Changes to a minibinder against a phosphopantetheine-binding protein

The target is a phosphopantetheine-binding protein from Lachnospiraceae.

Target sequence: MFIEEFSIEEKLLEIFQKVGIYFEEPEFYDLPLQLDSLQFVEVIIELEETFMIKITNDFSEFEKLKSFRDFYDWIKFYFSKNKI

Starting binder sequence: RRLRRRPLSPERRERRAEKIKKFLLRYEDVFREYLNYAAEHDGESARFLEYFEEVLAEANAEENNEAFLRFIEEDLPRFLRFLFRVARRRERQ

Structure prediction before any mutation:
């Protein structure tokens, strides 16, 4: 299954809006998110449900993600590995 | 220079509490594994293991999301930071 890059961007924007974070311009994609622990948990749950992925023992990978672009690149990489 | 942020509404606070419950229950075995690893490699884990079991009991029993959220808001962030530190340590090995 192939997932489009525009679909990833749209869905990810919606996830962060649910946490109360808005990206009014694409220039903001590189800004630090500065998620608190509870927001981080919310984002993880939303990612799993939205992209139908399972984050098992790799929470340390997600803690390293600092910006919208970091999350976008991670998701894009995840689906590039799993072209079925 | 700053991302626009909206304050947490009562409705979103309620949904946050439900997501936190779901997350903790979904990953309880993973978190026990991290806590057991920490017990083998440093001496702090006993109190965090006791706390985690208490949180799970509340997540399973408490229907009132406000009461559950009050229960966790002061301590859960510190507990999560500890778990993520253990996860990083385990990854390096």
């Amino acid at each position: 299954m192939f997932i489009e890059e525009f679909s990833i961007e749209e869905k990810l924007l919606e996830i962060f809006q649910k946490v109360g974070i808005y990206f009014e311009e694409p220039e903001f994609y590189d800004l630090p998110l500065q998620l608190d622990s509870l927001q981080f948990v919310e984002v993880i749950i939303e990612l799993e449900e939205t992209f139908m992925i399972k984050i098992t023992n790799d929470f340390s990978e997600f803690e390293k993600l600092k910006s919208f672009r970091d999350f976008y690149d991670w998701i894009k990489f995840y689906f590039s590995k799993n072209k079925i | 220079r700053r991302l626009r942020r909206r304050p947490l509404s009562p409705e979103r606070r309620e949904r946050r509490a439900e997501k936190i419950k779901k997350f903790l229950l979904r990953y309880e075995d993973v978190f026990r594994e991290y806590l057991n690893y920490a017990a083998e490699h440093d001496g702090e884990s006993a109190r965090f293991l006791e706390y985690f079991e208490e949180v799970l009991a509340e997540a399973n029993a408490e229907e009132n999301n406000e009461a559950f959220l009050r229960f966790i808001e002061e301590d859960l962030p510190r507990f999560l930071r500890f778990l993520f530190r253990v996860a990083r340590r385990r990854e390096r090995q």

Every structure and every effect on binding described here is computed by a model; none has been measured in a laboratory.

1. The first baseline is the starting binder itself, and the first variant changes arginine 26 to glycine. Arg26 sits on the binder's first helix, where it forms salt bridges with the target's Glu48 and Glu49. Under the arginine 26 to glycine variant, interaction with the target is predicted to be strongly disfavoured, so the baseline stays as it was. Gly26 keeps only a hydrogen bond from its own backbone to the target's Lys54. The likely reason is charge: glycine has no side chain with which to answer two acidic residues.

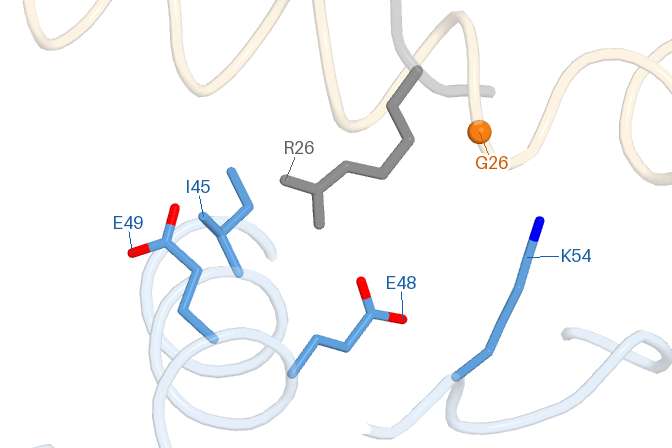
Arginine 26 to glycine, with the old side chain in gray, the new residue in orange, and the target's Ile45, Glu48, Glu49 and Lys54 in blue. Here and below, any dashes link polar atoms that lie close in one sampled model; the description keeps to bonds found in a majority of the models.

2. The next variant changes arginine 81 to aspartate. This residue is on the binder's third helix, and in the baseline it has no steady contact with the target. With the running best as the baseline, arginine 81 to aspartate is predicted to raise affinity for the target. The change is carried forward, and the baseline now has Asp81. The new side chain hydrogen-bonds to the target's Ser37, and nearby Pro77 now packs against the target's Leu38. A plausible reason is that a short polar side chain suits a serine here, where the long arginine found no partner.

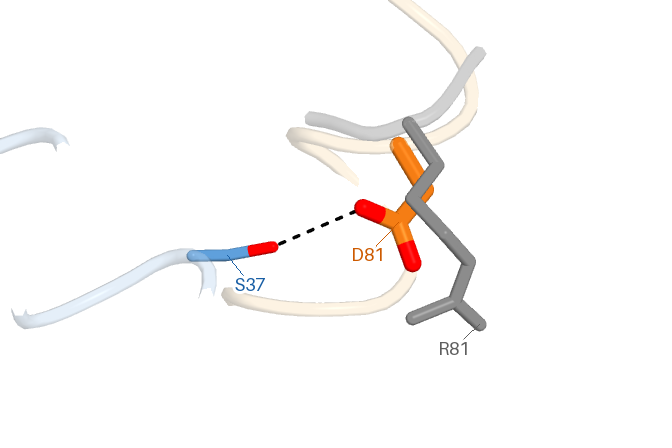
Arginine 81 to aspartate, shown with the target's Ser37.

3. Here glutamate 33 becomes threonine. Glu33 lies on the first helix and only grazes the target's Asn57. When introduced into this binder, glutamate 33 to threonine is predicted to have no real effect on binding to the target, and the baseline is kept. Thr33 makes no steady contact of its own. Since the original residue contributed so little contact, there was probably little to lose.

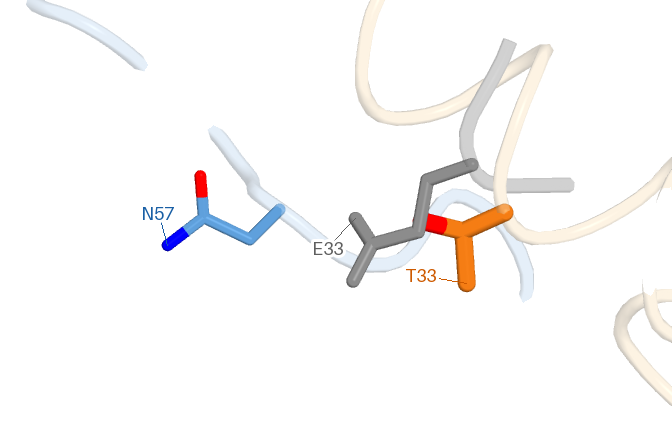
Glutamate 33 to threonine, shown with the target's Asn57.

4. Two changes arrive together: arginine 16 to aspartate and asparagine in place of aspartate 81. In the baseline, Arg16 on the first helix packs against the target's Leu38 and Glu42 and forms a salt bridge with Glu42, while Asp81 holds its hydrogen bond to the target's Ser37. Bearing both substitutions, the binder is predicted to bind the target much less strongly, and neither is kept. Asp16 now places a negative charge close to the negative Glu42, and Asn81 has no steady contact. Repulsion at Glu42 probably contributes, but this pair cannot show how much of the loss belongs to each change.

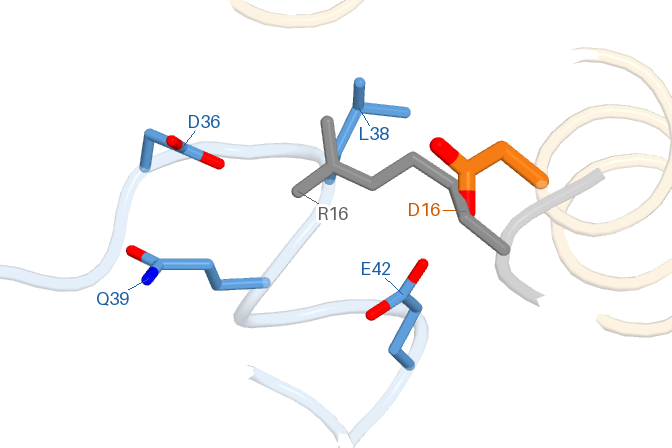
Arginine 16 to aspartate, shown with the target's Asp36, Leu38, Gln39 and Glu42.

5. This variant joins arginine 6 to methionine with arginine 26 to phenylalanine. Arg6, in the binder's N-terminal loop, shares a backbone-to-backbone hydrogen bond with the target's Gly20 and packs against its Tyr22. Arg26 bridges to the target's Glu48 and Glu49, as before. The double variant was built from the baseline, and toward the target it is predicted to be much the weaker binder, so the baseline is unchanged. Met6 keeps both of the contacts Arg6 had. Phe26 loses the salt bridges and packs on the target's Lys54 instead. The missing positive charge at position 26 is a reasonable suspect, in line with the glycine variant, although the two changes were not separated.

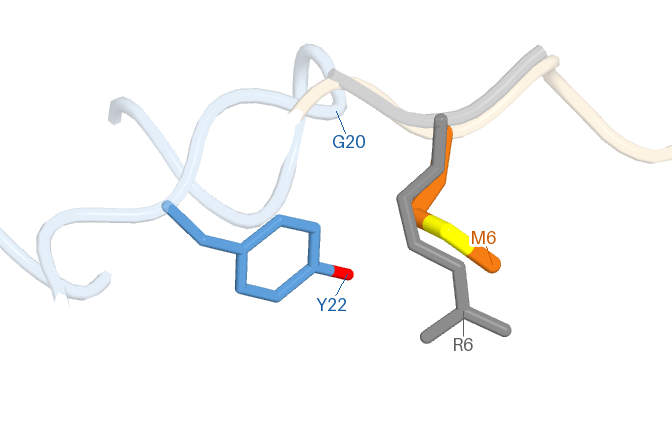
Arginine 6 to methionine, shown with the target's Gly20 and Tyr22.

6. Position 33 returns, this time as glutamate 33 to aspartate. The starting point is the same: a slight touch on the target's Asn57. Once glutamate 33 to aspartate is made, the binder is expected to grip the target about as tightly as the baseline does, and the baseline is not replaced. Asp33 has no steady contact with the target. It keeps the negative charge on a shorter side chain, and the likeliest reading is that this position lies at the fringe of the interface.

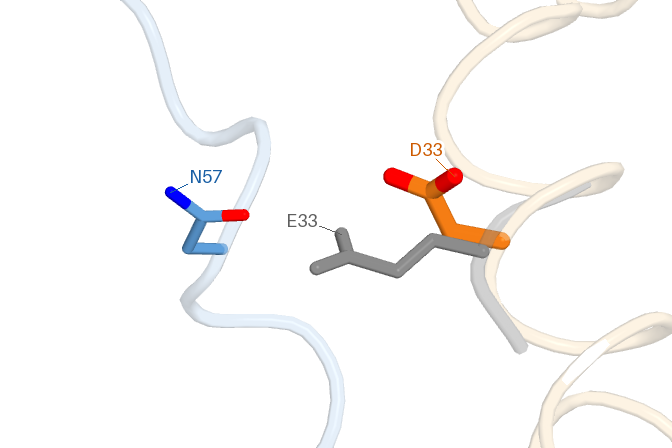
Glutamate 33 to aspartate, shown with the target's Asn57.

7. At the very start of the chain, arginine 1 becomes asparagine and arginine 2 becomes glutamate. Arg1 packs on the target's Phe28, and Arg2 lightly touches its Leu31. Under this double variant, interaction with the target is predicted to be essentially unaffected, and the baseline stays. Asn1 still packs on Phe28 and Glu2 still brushes Leu31. With the local contacts preserved, a neutral result is unsurprising, though two opposing small effects could also cancel.

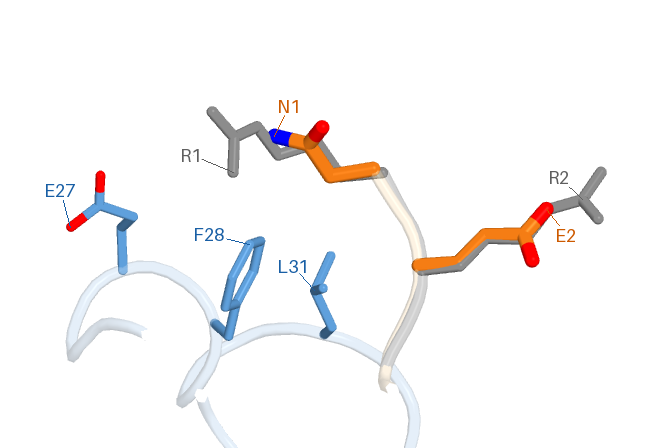
Arginine 1 to asparagine and arginine 2 to glutamate, shown with the target's Glu27, Phe28 and Leu31.

8. Phenylalanine 23 to arginine is a drastic change of character. Phe23, on the first helix, packs against the target's Val41, Ile44, Ile45 and Phe59. With the running best as the baseline, phenylalanine 23 to arginine is predicted to lower affinity for the target by a large margin, and it is dropped. The model cannot place the variant against the target with confidence, so its new contacts cannot be read. The probable cause is that a charged side chain is a poor replacement for an aromatic ring among such hydrophobic neighbours.

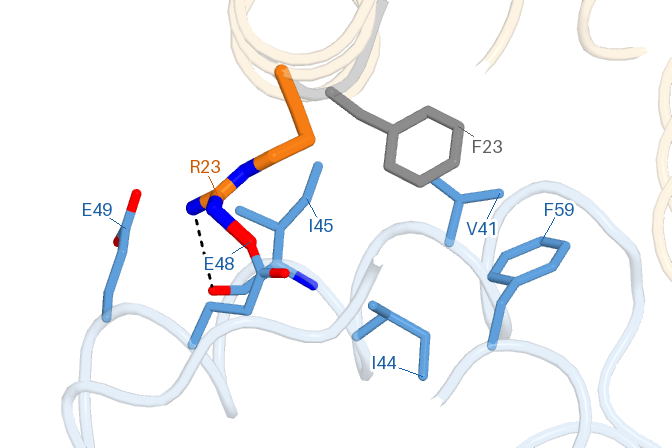
Phenylalanine 23 to arginine, shown with the target's Val41, Ile44, Ile45, Glu48, Glu49 and Phe59.

9. On the third helix, leucine 80 becomes phenylalanine. Leu80 packs on the target's Ser37. When introduced into this binder, leucine 80 to phenylalanine is predicted to impair binding to the target, and the baseline holds. Phe80 packs on the target's Val41 instead, and the whole binder shifts. In the process, Leu3 of the binder's loop loses its packing on the target's Phe23, Leu31 and Leu33. The bulkier ring may not fit this spot without disturbing contacts elsewhere.

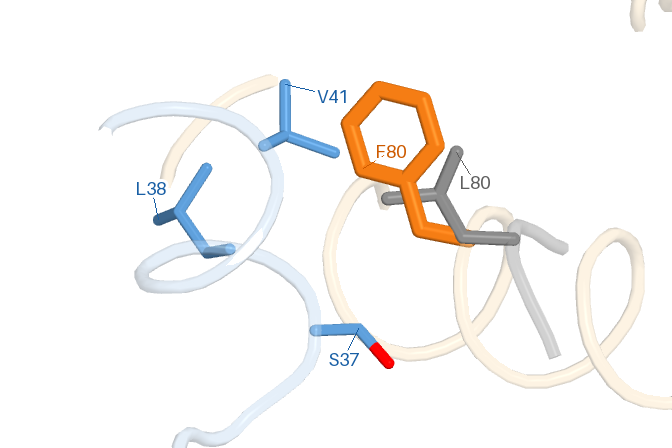
Leucine 80 to phenylalanine, shown with the target's Ser37, Leu38 and Val41.

10. Arginine 15 to valine is paired with glutamate 33 to serine. Arg15, on the first helix, makes only light contact with the target's Lys18, Glu42 and Glu46, and Glu33 just reaches Asn57. Bearing both substitutions, the binder is predicted to bind the target far less strongly, and neither is carried forward. Val15 and Ser33 both lack steady contacts. Two other replacements at position 33 were neutral, so suspicion falls on the lost positive charge at position 15, but no variant tests that change alone.

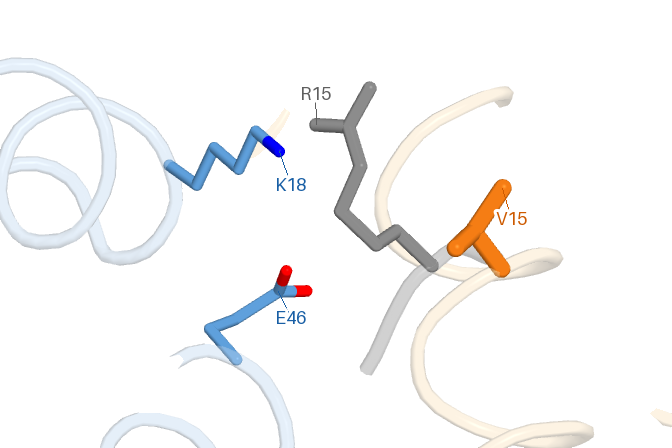
Arginine 15 to valine, shown with the target's Lys18 and Glu46.

11. Proline 77 to leucine alters a residue on the third helix that packs on the target's Leu38. The variant was built from the baseline, and toward the target it is predicted to be much the weaker binder. Pro77 therefore remains. Leu77 packs on the target's Ser37 rather than on Leu38. Trading a hydrophobic partner for a polar one is unhelpful for leucine, but this small exchange does not really account for so large a drop.

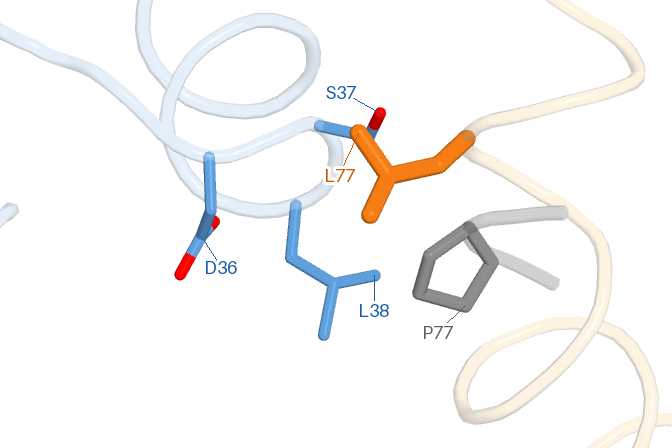
Proline 77 to leucine, shown with the target's Asp36, Ser37 and Leu38.

12. Position 80 is changed again, now from leucine to glutamine. In the baseline, Leu80 packs on the target's Ser37. Once leucine 80 to glutamine is made, the binder is expected to grip the target far more loosely than the baseline does, so leucine stays. Gln80 still packs on Ser37 and adds a hydrogen bond to it, yet neighbouring Asp81 loses its own hydrogen bond to that same serine. The new bond thus seems to replace an old one rather than add to it.

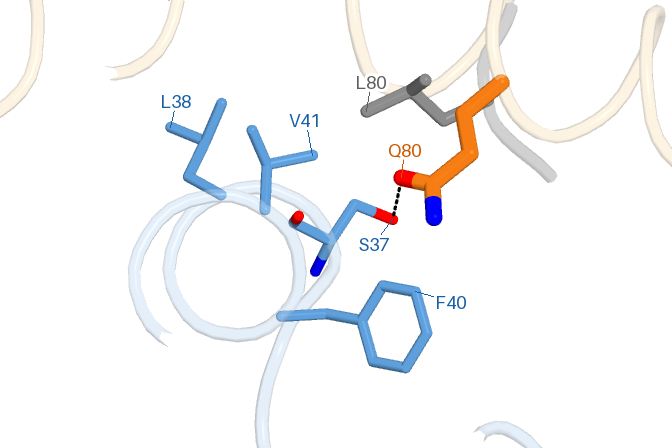
Leucine 80 to glutamine, shown with the target's Ser37, Leu38, Phe40 and Val41.

13. Arginine 16 to tyrosine tests position 16 on its own. Arg16 packs on the target's Leu38 and Glu42 and bridges to Glu42. Under the arginine 16 to tyrosine variant, interaction with the target is predicted to be disfavoured, and the baseline is kept. Tyr16 packs on Glu42 and hydrogen-bonds to it, but no longer packs on Leu38. A likely reason is that tyrosine, being neutral, cannot replace the salt bridge to an acidic partner.

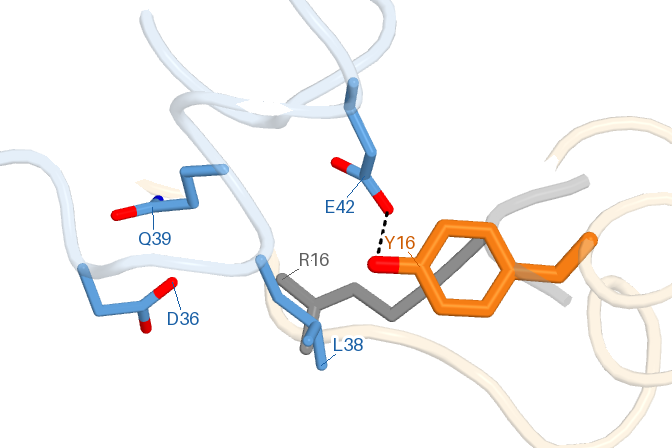
Arginine 16 to tyrosine, shown with the target's Asp36, Leu38, Gln39 and Glu42.

14. Isoleucine 20 to leucine is a subtle change between two hydrophobic side chains of equal size but different shape. Ile20, on the first helix, packs on the target's Leu38. With the running best as the baseline, isoleucine 20 to leucine is predicted to lower affinity for the target markedly, and it is not adopted. Leu20 keeps Leu38 and adds packing on the target's Ile45, so the local contacts do not explain the loss. Farther away, the binder's Arg4 loses its contacts with the target's Tyr22 and Glu24, which may be part of the answer.

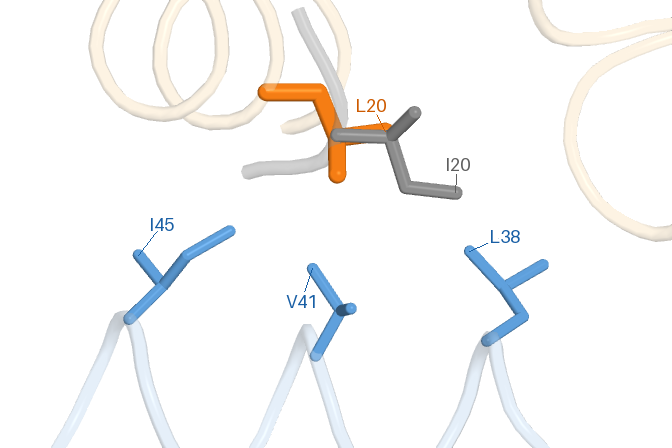
Isoleucine 20 to leucine, shown with the target's Leu38, Val41 and Ile45.

15. Lysine 19 to alanine removes a long charged side chain from the first helix. Lys19 packs on the target's Glu42, Ile45 and Glu46, and forms salt bridges with Glu46 and Glu49. When introduced into this binder, lysine 19 to alanine is predicted to improve binding to the target. It joins Asp81 in the baseline. Ala19 still packs on Glu42 and Ile45, although both salt bridges are gone. The contacts alone would not have foretold a gain; perhaps the small side chain simply suits this surface better, with other basic residues still facing the acids.

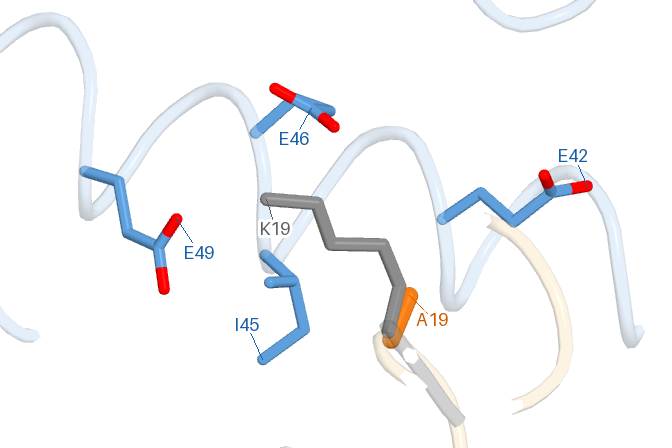
Lysine 19 to alanine, shown with the target's Glu42, Ile45, Glu46 and Glu49.

16. Arginine 5 to glutamate reverses a charge in the N-terminal loop. The side chain of Arg5 hydrogen-bonds to the backbone of the target's Leu33. Bearing the arginine 5 to glutamate substitution, the binder is predicted to bind the target less strongly, and the baseline keeps its arginine. Glu5 only skims the target's Gly20 and Gln39, and nearby Leu3 loses its packing on the target's Ile21 and Leu31. Loss of the hydrogen bond to Leu33 is the simplest explanation.

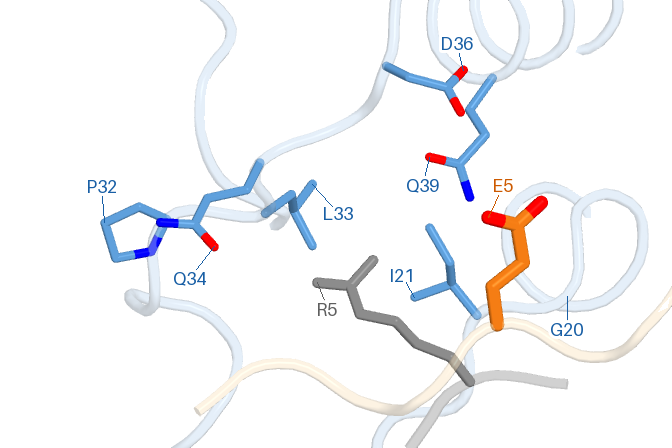
Arginine 5 to glutamate, shown with the target's Gly20, Ile21, Pro32, Leu33, Gln34, Asp36 and Gln39.

17. Isoleucine 20 to serine comes with alanine 39 to valine. In the current baseline, Ile20 touches the target's Leu38 and Val41 only lightly, and Ala39, also on the first helix, has no steady contact. The double variant was built from the baseline, and toward the target it is predicted to be the stronger binder. Both changes are carried forward. Ser20 has the same light contacts as Ile20, and Val39 still has none. The contacts therefore do not explain the gain, and the two changes cannot be credited separately.

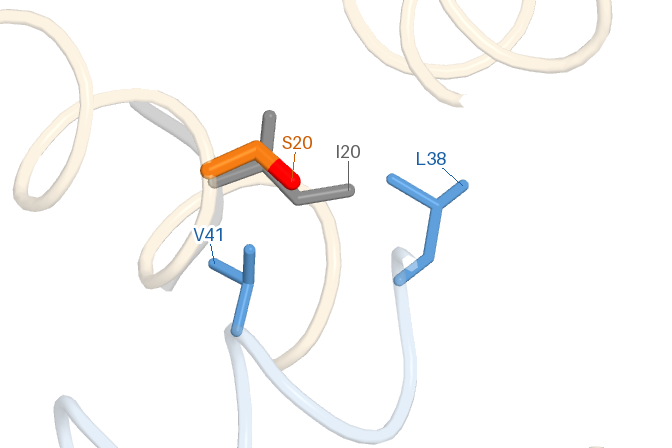
Isoleucine 20 to serine, shown with the target's Leu38 and Val41.

The last variant is the best design overall, predicted to bind far better than the starting binder. It differs from the start by Asp81, Ala19, Ser20 and Val39.

Final binder sequence: RRLRRRPLSPERRERRAEASKKFLLRYEDVFREYLNYAVEHDGESARFLEYFEEVLAEANAEENNEAFLRFIEEDLPRFLDFLFRVARRRERQ

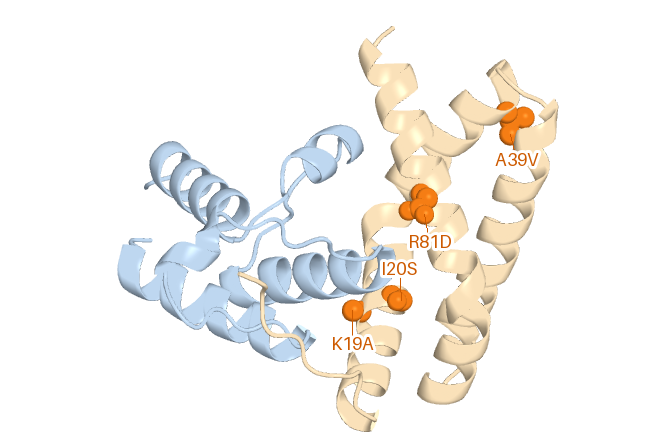
The whole final complex, with the target in pale blue, the binder in pale orange, and the side chains that differ from the start as orange spheres.

What this target wants from a binder, as far as the predictions go, is a first helix that combines positive charge with an aromatic anchor. Positions 16 and 26 favor arginine, facing the target's Glu42 and its Glu48 and Glu49. Neutral or acidic replacements at position 16 and uncharged ones at position 26 all fare worse, though some were tested alongside other changes. Position 23 favors a large aromatic residue against Val41, Ile44, Ile45 and Phe59, and a charge there is best avoided.

More positive charge is not always better, since alanine is favored over lysine at position 19. Position 20 is delicate: leucine is disfavored, while serine appears in a better design only together with Val39.

In the loop, arginine 5 is favored for its hydrogen bond to Leu33, and Leu3 packs into a hydrophobic patch that includes Ile21, Phe28 and Leu31. On the third helix, the predictions favor a compact fit around Ser37 and Leu38: aspartate at 81, leucine at 80 and proline at 77. Phenylalanine and glutamine at 80, and leucine at 77, are all disfavored.

Position 33 tolerates threonine or aspartate, and the first two residues tolerate a joint change, so these edges offer freedom but little evident gain. The broader lesson is to keep the charge pairs and hydrophobic anchors that already work, and to remember that a new contact does not guarantee a better predicted binder.